A glutamate on a helix of the target, an EthD domain-containing protein from Helotiales, sits at the centre of this site, with a leucine beside it and an arginine one turn away. The binder is an antibody Fv, whose heavy chain (HC) and light chain (LC) are each numbered sequentially. All structures and outcomes here are computed predictions, unconfirmed by experiment.

Target: MTGIATIFYPADATFNLAHYRDKHMPLVLSLWKDIGLSHYFITEMDPECGYCMQVILLWDNIDHFREALESPSAETLMADVPNFSDKGPVILFGTQVGSSK

Starting design: VH: EVQLQESGPSLVKPSQTLSLTCSVTGDSISIEWWSWIRKFPGNKLEYMGYIDKDGDTRYHPSLKSRISITRDTSKNQYYLQLNSVTTEDTATYYCASDYMYVWGAGTTVTVSS VL: DIVLTQSPATLSVTPGDSVSLSCRASQSVIFLLHWYQQKSHESPRLLIKYATKLESGIPSRFSGSGSGTDFTLSINSVETEDFGMYFCQQSLSGQGTFGGGTKLEIK

Structure prediction before any mutation:
């Protein structure tokens, strides 16, 4: 069943979109595609929402997202965060239970 | 059901190498990662390191110069070597599955001069 | 390195009391925090995984809460078999780290 991880960065973060879009997220996919990550979608948020940036990660199974966070590759990804954000993310996740198609 | 069993010597002299074997049944060691953990007198636990599905290892920084974790997938076993032991290495040694959900029974190793 | 600080170090209670044990991480471990019980001469026993998920076969008087850096194990109405050591462990990035433990003892 499809797993969804949603990651938000706070609106008051100093955020480097170019690094996030062009370096960080491609690195995430390269490290986690073989663990079950299939797609990501980056959204620049309206600031009144309290967040500046969102990414949605699609997983073949949400348990594989948990496993990815426990893998050594997670250290590499966390070490890259200061290159694009001075604030940490909020992480939400679950199993997709419905879709239009 | 996964089961892990430690084996090896109960007494090792200082400066020697401690060698332990973990025998795993109920699952293959080639698909997850597998760890060694020790419990000191006084109940402090230390995560020593792991070997992953690709054979790559990661070690506690304080042990990095002395520790080796290896495996033999044909025997479904993985191994701990700890070089140059001292009395401070006296502990109960556990092997454990990835995610730390199943532990072996533990084997007590005394380092005594 | 992530440091887990458990408090209190020792908790003396009477059977029937309800208690909470604290585990605080030096940096966020998200939800990758697990609770174990260890009785004398036994292997550690997993109680709670991923902060809140009660393991099969563990009595429902045990529960976990928290996320990020602050986590709690709660025992509702302590029973005599609950006395022993309790450890938290984090599993972020494949590096396990244990707290120093809380000893739950009979008063």
């Amino acid at each position: 069943m499809t797993g969804i991880a949603t990651i938000f960065y706070p609106a008051d973060a100093t955020f480097n979109l170019a690094h996030y879009r062009d370096k960080h997220m491609p690195l995430v996919l390269s490290l986690w595609k073989d663990i079950g990550l299939s797609h990501y979608f980056i959204t620049e948020m309206d600031p009144e929402c309290g967040y500046c940036m969102q990414v949605i990660l699609l997983w073949d199974n949400i348990d594989h997202f948990r496993e990815a966070l426990e893998s050594p590759s997670a250290e590499t990804l966390m070490a890259d965060v200061p290159n694009f954000s001075d604030k940490g993310p909020v992480i939400l996740f679950g199993t997709q239970v419905g879709s239009s198609k | 059901e996964v089961q892990l069993q430690e084996s090896g010597p109960s007494l090792v002299k200082p400066s020697q190498t401690l060698s332990l074997t973990c025998s795993v049944t109920g699952d293959s060691i080639s698909i997850e990662w597998w760890s060694w953990i020790r419990k000191f007198p006084g109940n402090k636990l230390e995560y020593m390191g792991y070997i992953d599905k690709d054979g790559d290892t990661r070690y506690h920084p304080s042990l990095k110069s002395r520790i080796s974790i290896t495996r033999d997938t044909s025997k479904n076993q993985y191994y701990l070597q700890l070089n140059s032991v001292t009395t401070e290495d006296t502990a109960t040694y556990y092997c454990a599955s990835d995610y730390m959900y199943v532990w072996g029974a533990g084997t007590t190793v005394t380092v005594s001069s | 390195d992530i440091v887990l600080t458990q408090s209190p170090a020792t908790l003396s209670v009477t059977p029937g009391d309800s208690v909470s044990l604290s585990c605080r991480a030096s940096q966020s471990v998200i939800f990758l925090l697990h609770w174990y019980q260890q009785k004398s001469h036994e292997s550690p026993r997993l109680l709670i995984k991923y902060a809140t998920k009660l393991e099969s076969g563990i009595p429902s008087r045990f529960s976990g809460s928290g996320s990020g850096t602050d986590f709690t194990l709660s025992i509702n109405s302590v029973e005599t078999e609950d006395f022993g050591m309790y450890f938290c462990q984090q599993s972020l990035s494949g590096q396990g780290t244990f707290g120093g433990g809380t000893k739950l003892e009979i008063k």

That glutamate is target Glu70. At the start it receives hydrogen bonds from LC Tyr50 and Ser91, while target Leu69 lies against LC Ile30, Phe31, Leu32 and Leu92.

## Step 1: LC 31 and 91

What happens with LC Phe31Pro and LC Ser91Tyr? Predicted affinity is far lower than at the start. Phe31, in CDR-L1, covers target Arg66, Leu69 and Phe93, and Ser91, in CDR-L3, bonds to target Glu70. The variant has no reliable pose, so lost aromatic packing and crowding at the glutamate are only inferences.

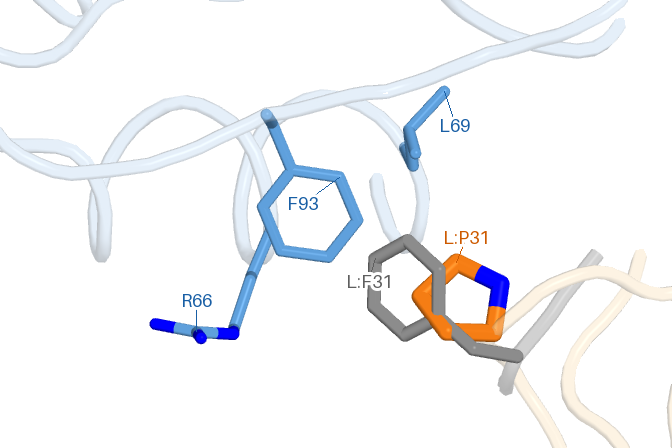
LC Phe31Pro, overlaid on the earlier pose, with the old side chain gray, the new one orange, and target Arg66, Leu69 and Phe93 blue. In every panel, a dashed line is a polar contact in that particular model; only those that persist from model to model count as bonds in the text.

## Step 2: LC 31 and 93

How about LC Phe31Tyr with LC Ser93Asn? This is a much poorer predicted binder. Ser93, in CDR-L3, hydrogen-bonds to the backbones of target Leu69 and Glu75. The new contacts are uncertain, but both side chains grow, and the tyrosine hydroxyl may sit badly against a largely nonpolar patch.

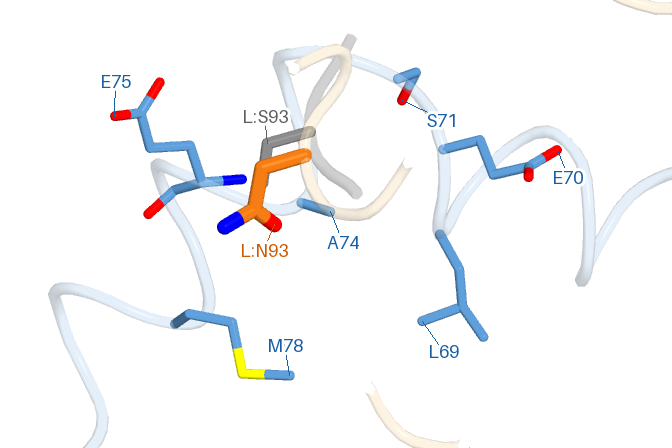
LC Ser93Asn beside target Leu69, Ala74 and Glu75.

## Step 3: LC 31 and 92

What do LC Phe31Gly and LC Leu92Val do? They lower predicted affinity sharply. Glycine removes the ring, and valine shortens a side chain that reaches target Leu69 and Met78. Lost hydrophobic cover is a plausible cause, though the variant cannot be placed with confidence.

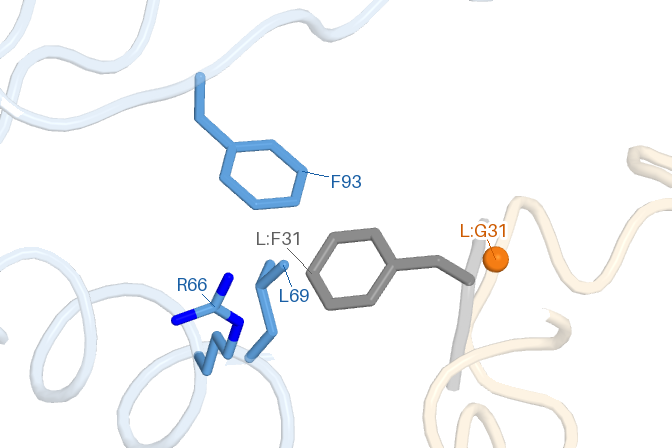
LC Phe31Gly, overlaid on the earlier pose, with target Arg66, Leu69 and Phe93.

## Step 4: HC 99 and LC 93

Where do HC Tyr99Lys and LC Ser93Ala lead? To a far better predicted binder, and both mutations enter the running best. In CDR-H3, the tyrosine only rests against target Glu70, whereas lysine adds a salt bridge to it. Alanine gives up the hydrogen bond to target Glu75, keeps the backbone bond to target Leu69, and fits against target Ala74 and Glu75. Charge pairing, the compact methyl group or both may be responsible.

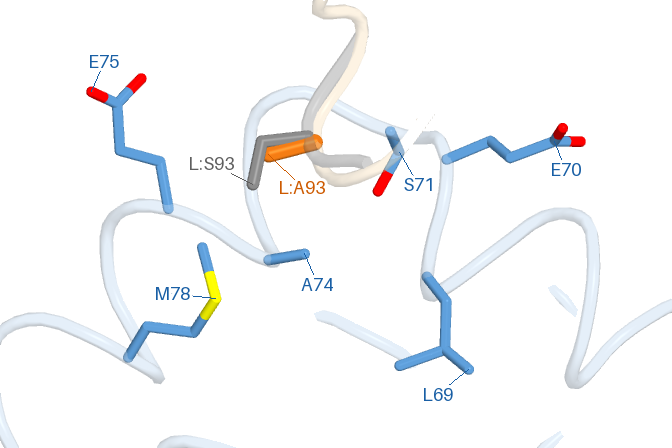
LC Ser93Ala beside target Leu69, Ala74 and Glu75.

## Step 5: HC 50 and LC 50

What follows from HC Tyr50Leu and LC Tyr50Phe? Predicted affinity is lower than that of the running best. The HC tyrosine, in CDR-H2, only grazes target Pro72, and leucine makes no lasting contact. In CDR-L2, phenylalanine still lies against target Arg66 and Glu70 but cannot hydrogen-bond to the glutamate. That missing hydroxyl is the likelier cost, even though HC Trp33 now touches target Glu70.

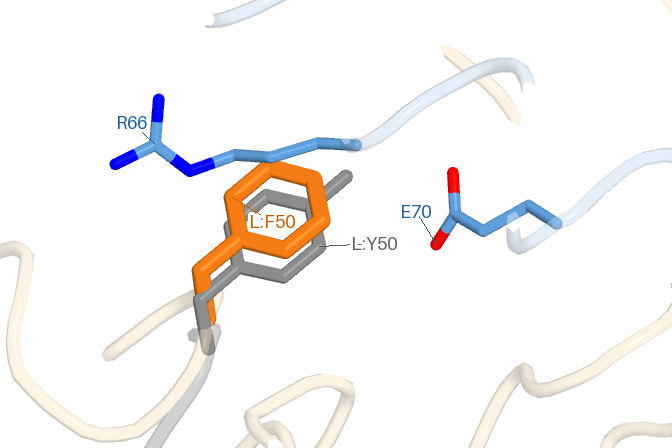
LC Tyr50Phe with target Arg66 and Glu70.

## Step 6: LC 32 and 93

How does the design fare with LC Leu32Asn and LC Ala93Gly? It becomes a much poorer predicted binder. Leu32, in CDR-L1, contacts target Leu69 and Glu70, and Ala93 meets target Ala74 and Glu75. No dependable pose emerges, but a polar amide may be a poor partner for the target's leucine.

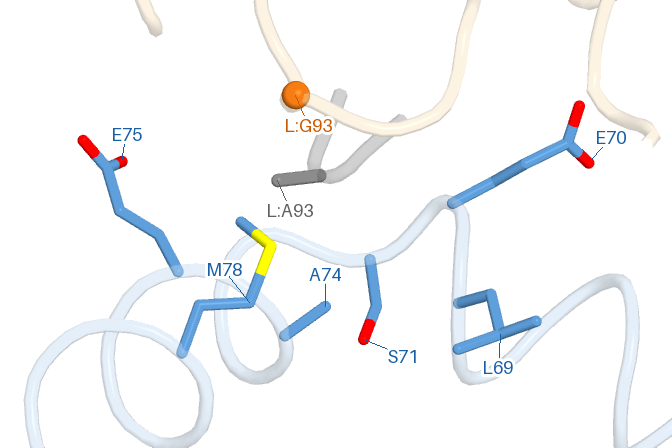
LC Ala93Gly, overlaid on the earlier pose, with target Leu69, Ala74 and Glu75.

## Step 7: LC 50 and 93

And LC Tyr50Lys with LC Ala93Thr? Predicted affinity is far lower. Lysine removes the ring and hydroxyl that engage target Glu70 and could bring a positive charge near target Arg66, while threonine adds bulk close to the helix. These remain guesses, since the variant's placement is unresolved.

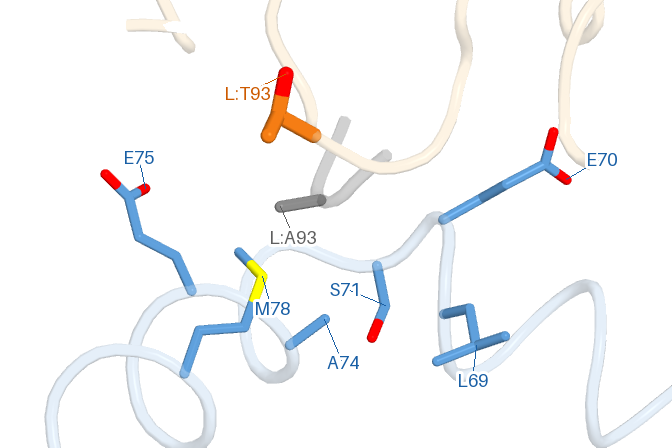
LC Ala93Thr, overlaid on the earlier pose, with target Leu69, Ala74 and Glu75.

## Step 8: LC 30 and 53

What should we expect of LC Ile30Val and LC Lys53Trp? The result is a far poorer predicted binder. Ile30, in CDR-L1, spans target Leu69 and Ile91, but valine reaches only the latter. In CDR-L2, tryptophan leans on target Arg66, where lysine presented a like charge. Relieving repulsion ought to help, so the shorter valine or the bulky indole presumably costs more.

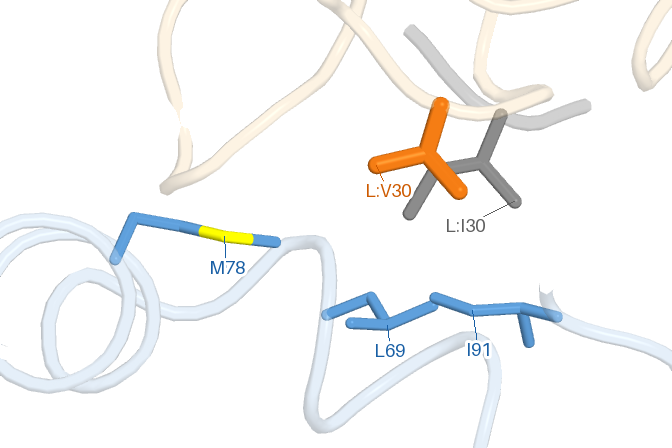
LC Ile30Val with target Leu69, Met78 and Ile91.

## Step 9: LC 92 and 93

What comes of LC Leu92Phe with LC Ala93Gly? Predicted affinity is about unchanged, and the running best stays. Leu92 now touches just target Met78, while phenylalanine also takes over target Ala74 and Glu75 from the alanine. Glycine keeps the backbone bond to target Leu69. Elsewhere, HC Lys99 switches from target Glu70 to Glu67, and LC Gln95 hydrogen-bonds to target Glu75.

Glycine's tolerance here points to LC Leu32Asn as the problem in step 6, although phenylalanine may be compensating.

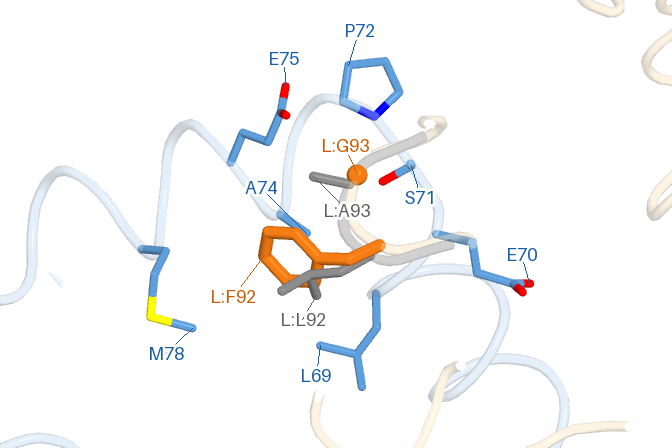
LC Leu92Phe and Ala93Gly with target Leu69, Ala74, Glu75 and Met78.

## Step 10: LC 92 and 93 again

What if LC Leu92Phe comes with LC Ala93Thr? That gives a poorer predicted binder. Threonine keeps alanine's contacts, and phenylalanine meets target Leu69 and Met78, so the contacts offer no clear explanation. Only LC 93 differs from step 9, which suggests that a branched side chain fits less well there beside the phenylalanine.

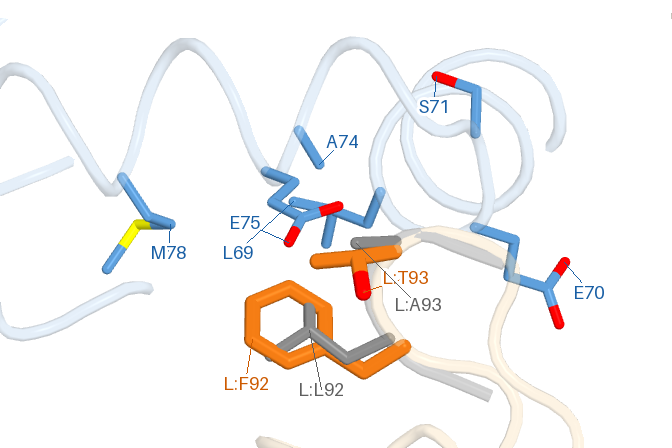
LC Leu92Phe and Ala93Thr with target Leu69, Ala74, Glu75 and Met78.

## Step 11: HC 50 and LC 91

Which way do HC Tyr50Met and LC Ser91Trp take us? Toward much lower predicted affinity. The HC tyrosine merely brushes target Pro72, whereas the serine bonds directly to target Glu70. Without a trustworthy pose, we can only infer that tryptophan is too large for the serine's place.

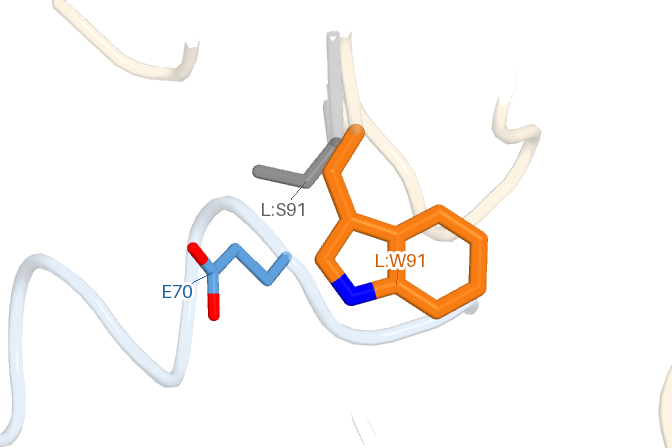
LC Ser91Trp with target Glu70.

## Step 12: HC 98 and LC 53

What about HC Asp98Lys and LC Lys53Glu? Predicted affinity is higher, and both mutations join the running best. At LC 53, a like charge near target Arg66 becomes a salt bridge to it. HC 98, in CDR-H3, has no stable contact before or after, though a positive charge may suit the acidic helix at a distance. HC Lys99 also moves its salt bridge from target Glu70 to Glu67, and HC Arg58 settles against target Pro72. The new pairing with the target's arginine is the simplest explanation, but it is not isolated.

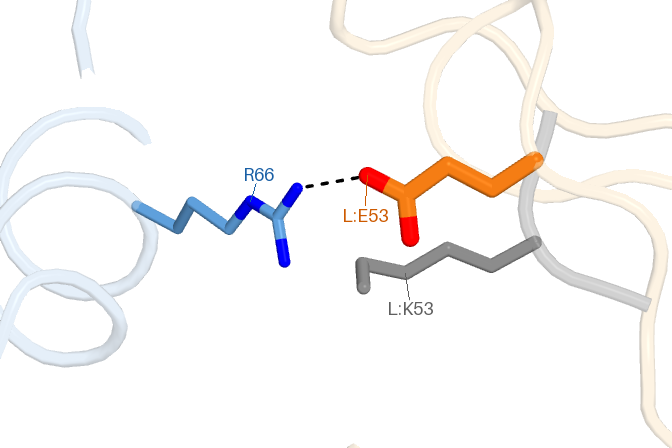
LC Lys53Glu with target Arg66.

## Step 13: HC 56 and 58

How do HC Asp56Asn and HC Arg58Tyr, both in CDR-H2, compare? Predicted affinity holds roughly level, and neither is kept. HC 56 makes no steady contact either way. Tyrosine loses the arginine's packing with target Pro72 and its salt bridge to target Glu75, so these contacts appear to contribute little.

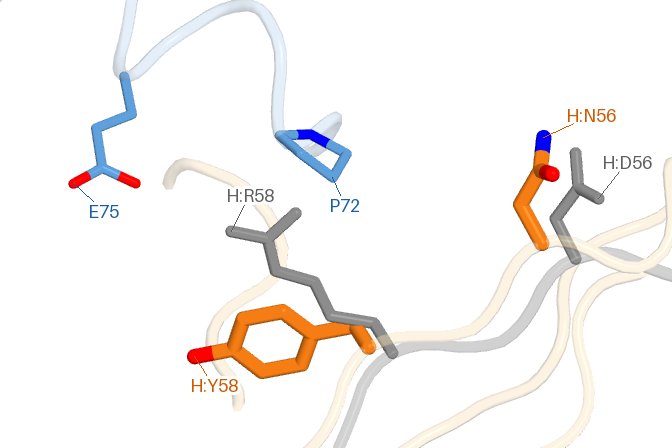
HC Asp56Asn and Arg58Tyr with target Pro72 and Glu75.

## Step 14: LC 31 and 91 again

What is the effect of LC Phe31Leu with LC Ser91Tyr? The variant is a far poorer predicted binder. Phe31 by now spans target Phe65, Arg66, Leu69 and Phe93, and leucine retains only the last. Tyrosine touches target Glu70 without the serine's hydrogen bond. Either loss could matter, and new hydrogen bonds from LC His34 to target Glu70 and LC Gln95 to target Glu75 do not make up the difference.

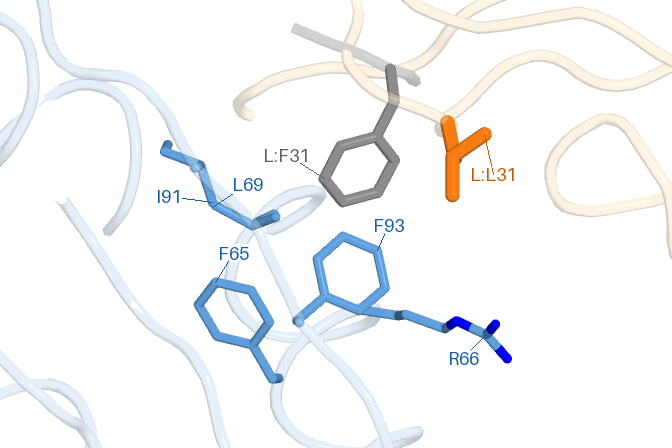
LC Phe31Leu with target Phe65, Arg66, Leu69, Ile91 and Phe93.

## Step 15: LC 32 and 92

What do we get from LC Leu32Met and LC Leu92Ser? Much lower predicted affinity. Methionine preserves the contacts with target Leu69 and Glu70. Serine lets go of target Met78 and only skims Leu69 and Glu70, making lost hydrophobic packing at LC 92 the likelier cause.

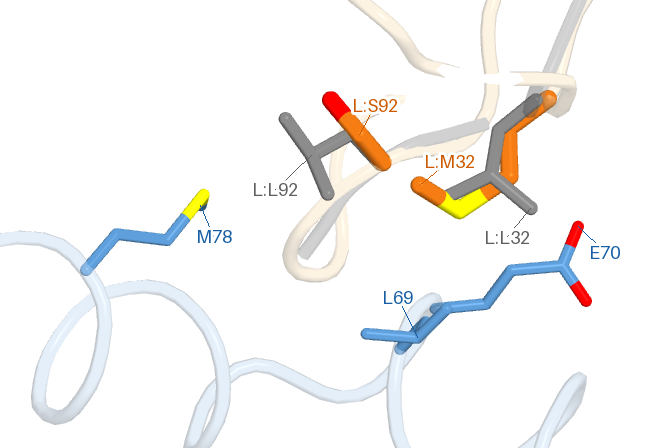
LC Leu32Met and Leu92Ser with target Leu69, Glu70 and Met78.

## Step 16: HC 50 and LC 94

How do HC Tyr50Asp and LC Gly94Trp turn out? They make a much poorer predicted binder. In CDR-L3, tryptophan keeps glycine's backbone bond to target Glu70 and adds contacts with target Ser71 and Pro72. Aspartate loses the tyrosine's faint touch on that proline, HC Arg58 leaves it too, and HC Lys99 loses its bridge to target Glu67. The indole may displace the HC loops, or the acidic helix may repel the aspartate.

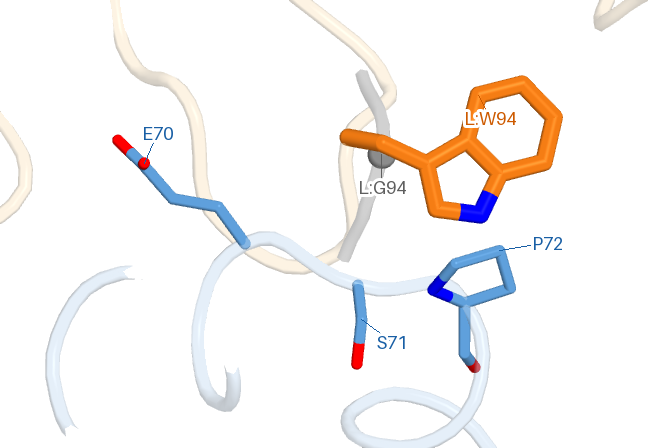
LC Gly94Trp with target Glu70, Ser71 and Pro72.

## What the target wants

The best design overall comes from step 12. It carries HC Asp98Lys, HC Tyr99Lys, LC Lys53Glu and LC Ser93Ala, and is a far better predicted binder than the start, with a confidently modelled interface.

Final design: VH: EVQLQESGPSLVKPSQTLSLTCSVTGDSISIEWWSWIRKFPGNKLEYMGYIDKDGDTRYHPSLKSRISITRDTSKNQYYLQLNSVTTEDTATYYCASKKMYVWGAGTTVTVSS VL: DIVLTQSPATLSVTPGDSVSLSCRASQSVIFLLHWYQQKSHESPRLLIKYATELESGIPSRFSGSGSGTDFTLSINSVETEDFGMYFCQQSLAGQGTFGGGTKLEIK

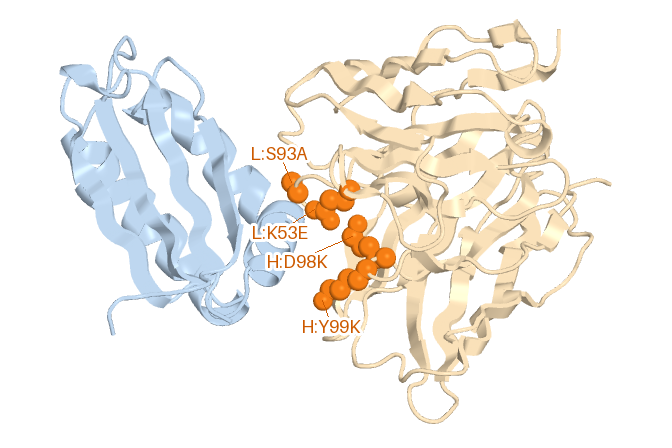
The final complex, with the target pale blue, the binder pale orange and the side chains changed from the start as orange spheres.

Because the mutations come in pairs, preferences at single positions are inferred. The predictions favor an interface carried mainly by the LC, with hydrophobic Ile30, Phe31, Leu32 and Leu92 covering target Phe65, Leu69, Met78, Ile91 and Phe93. They favor hydroxyls at LC Tyr50 and Ser91 for target Glu70, and small residues at LC 93 and 94, where the two backbones meet. They also favor complementary charges: an acid at LC 53 for target Arg66, and a lysine at HC 99 for target Glu67 or Glu70. The salt bridge from HC Arg58 seems dispensable.

They disfavor replacing LC Phe31, shrinking its hydrophobic neighbours or making them polar, removing the hydroxyl at LC 50, and putting large rings at LC 91 or 94.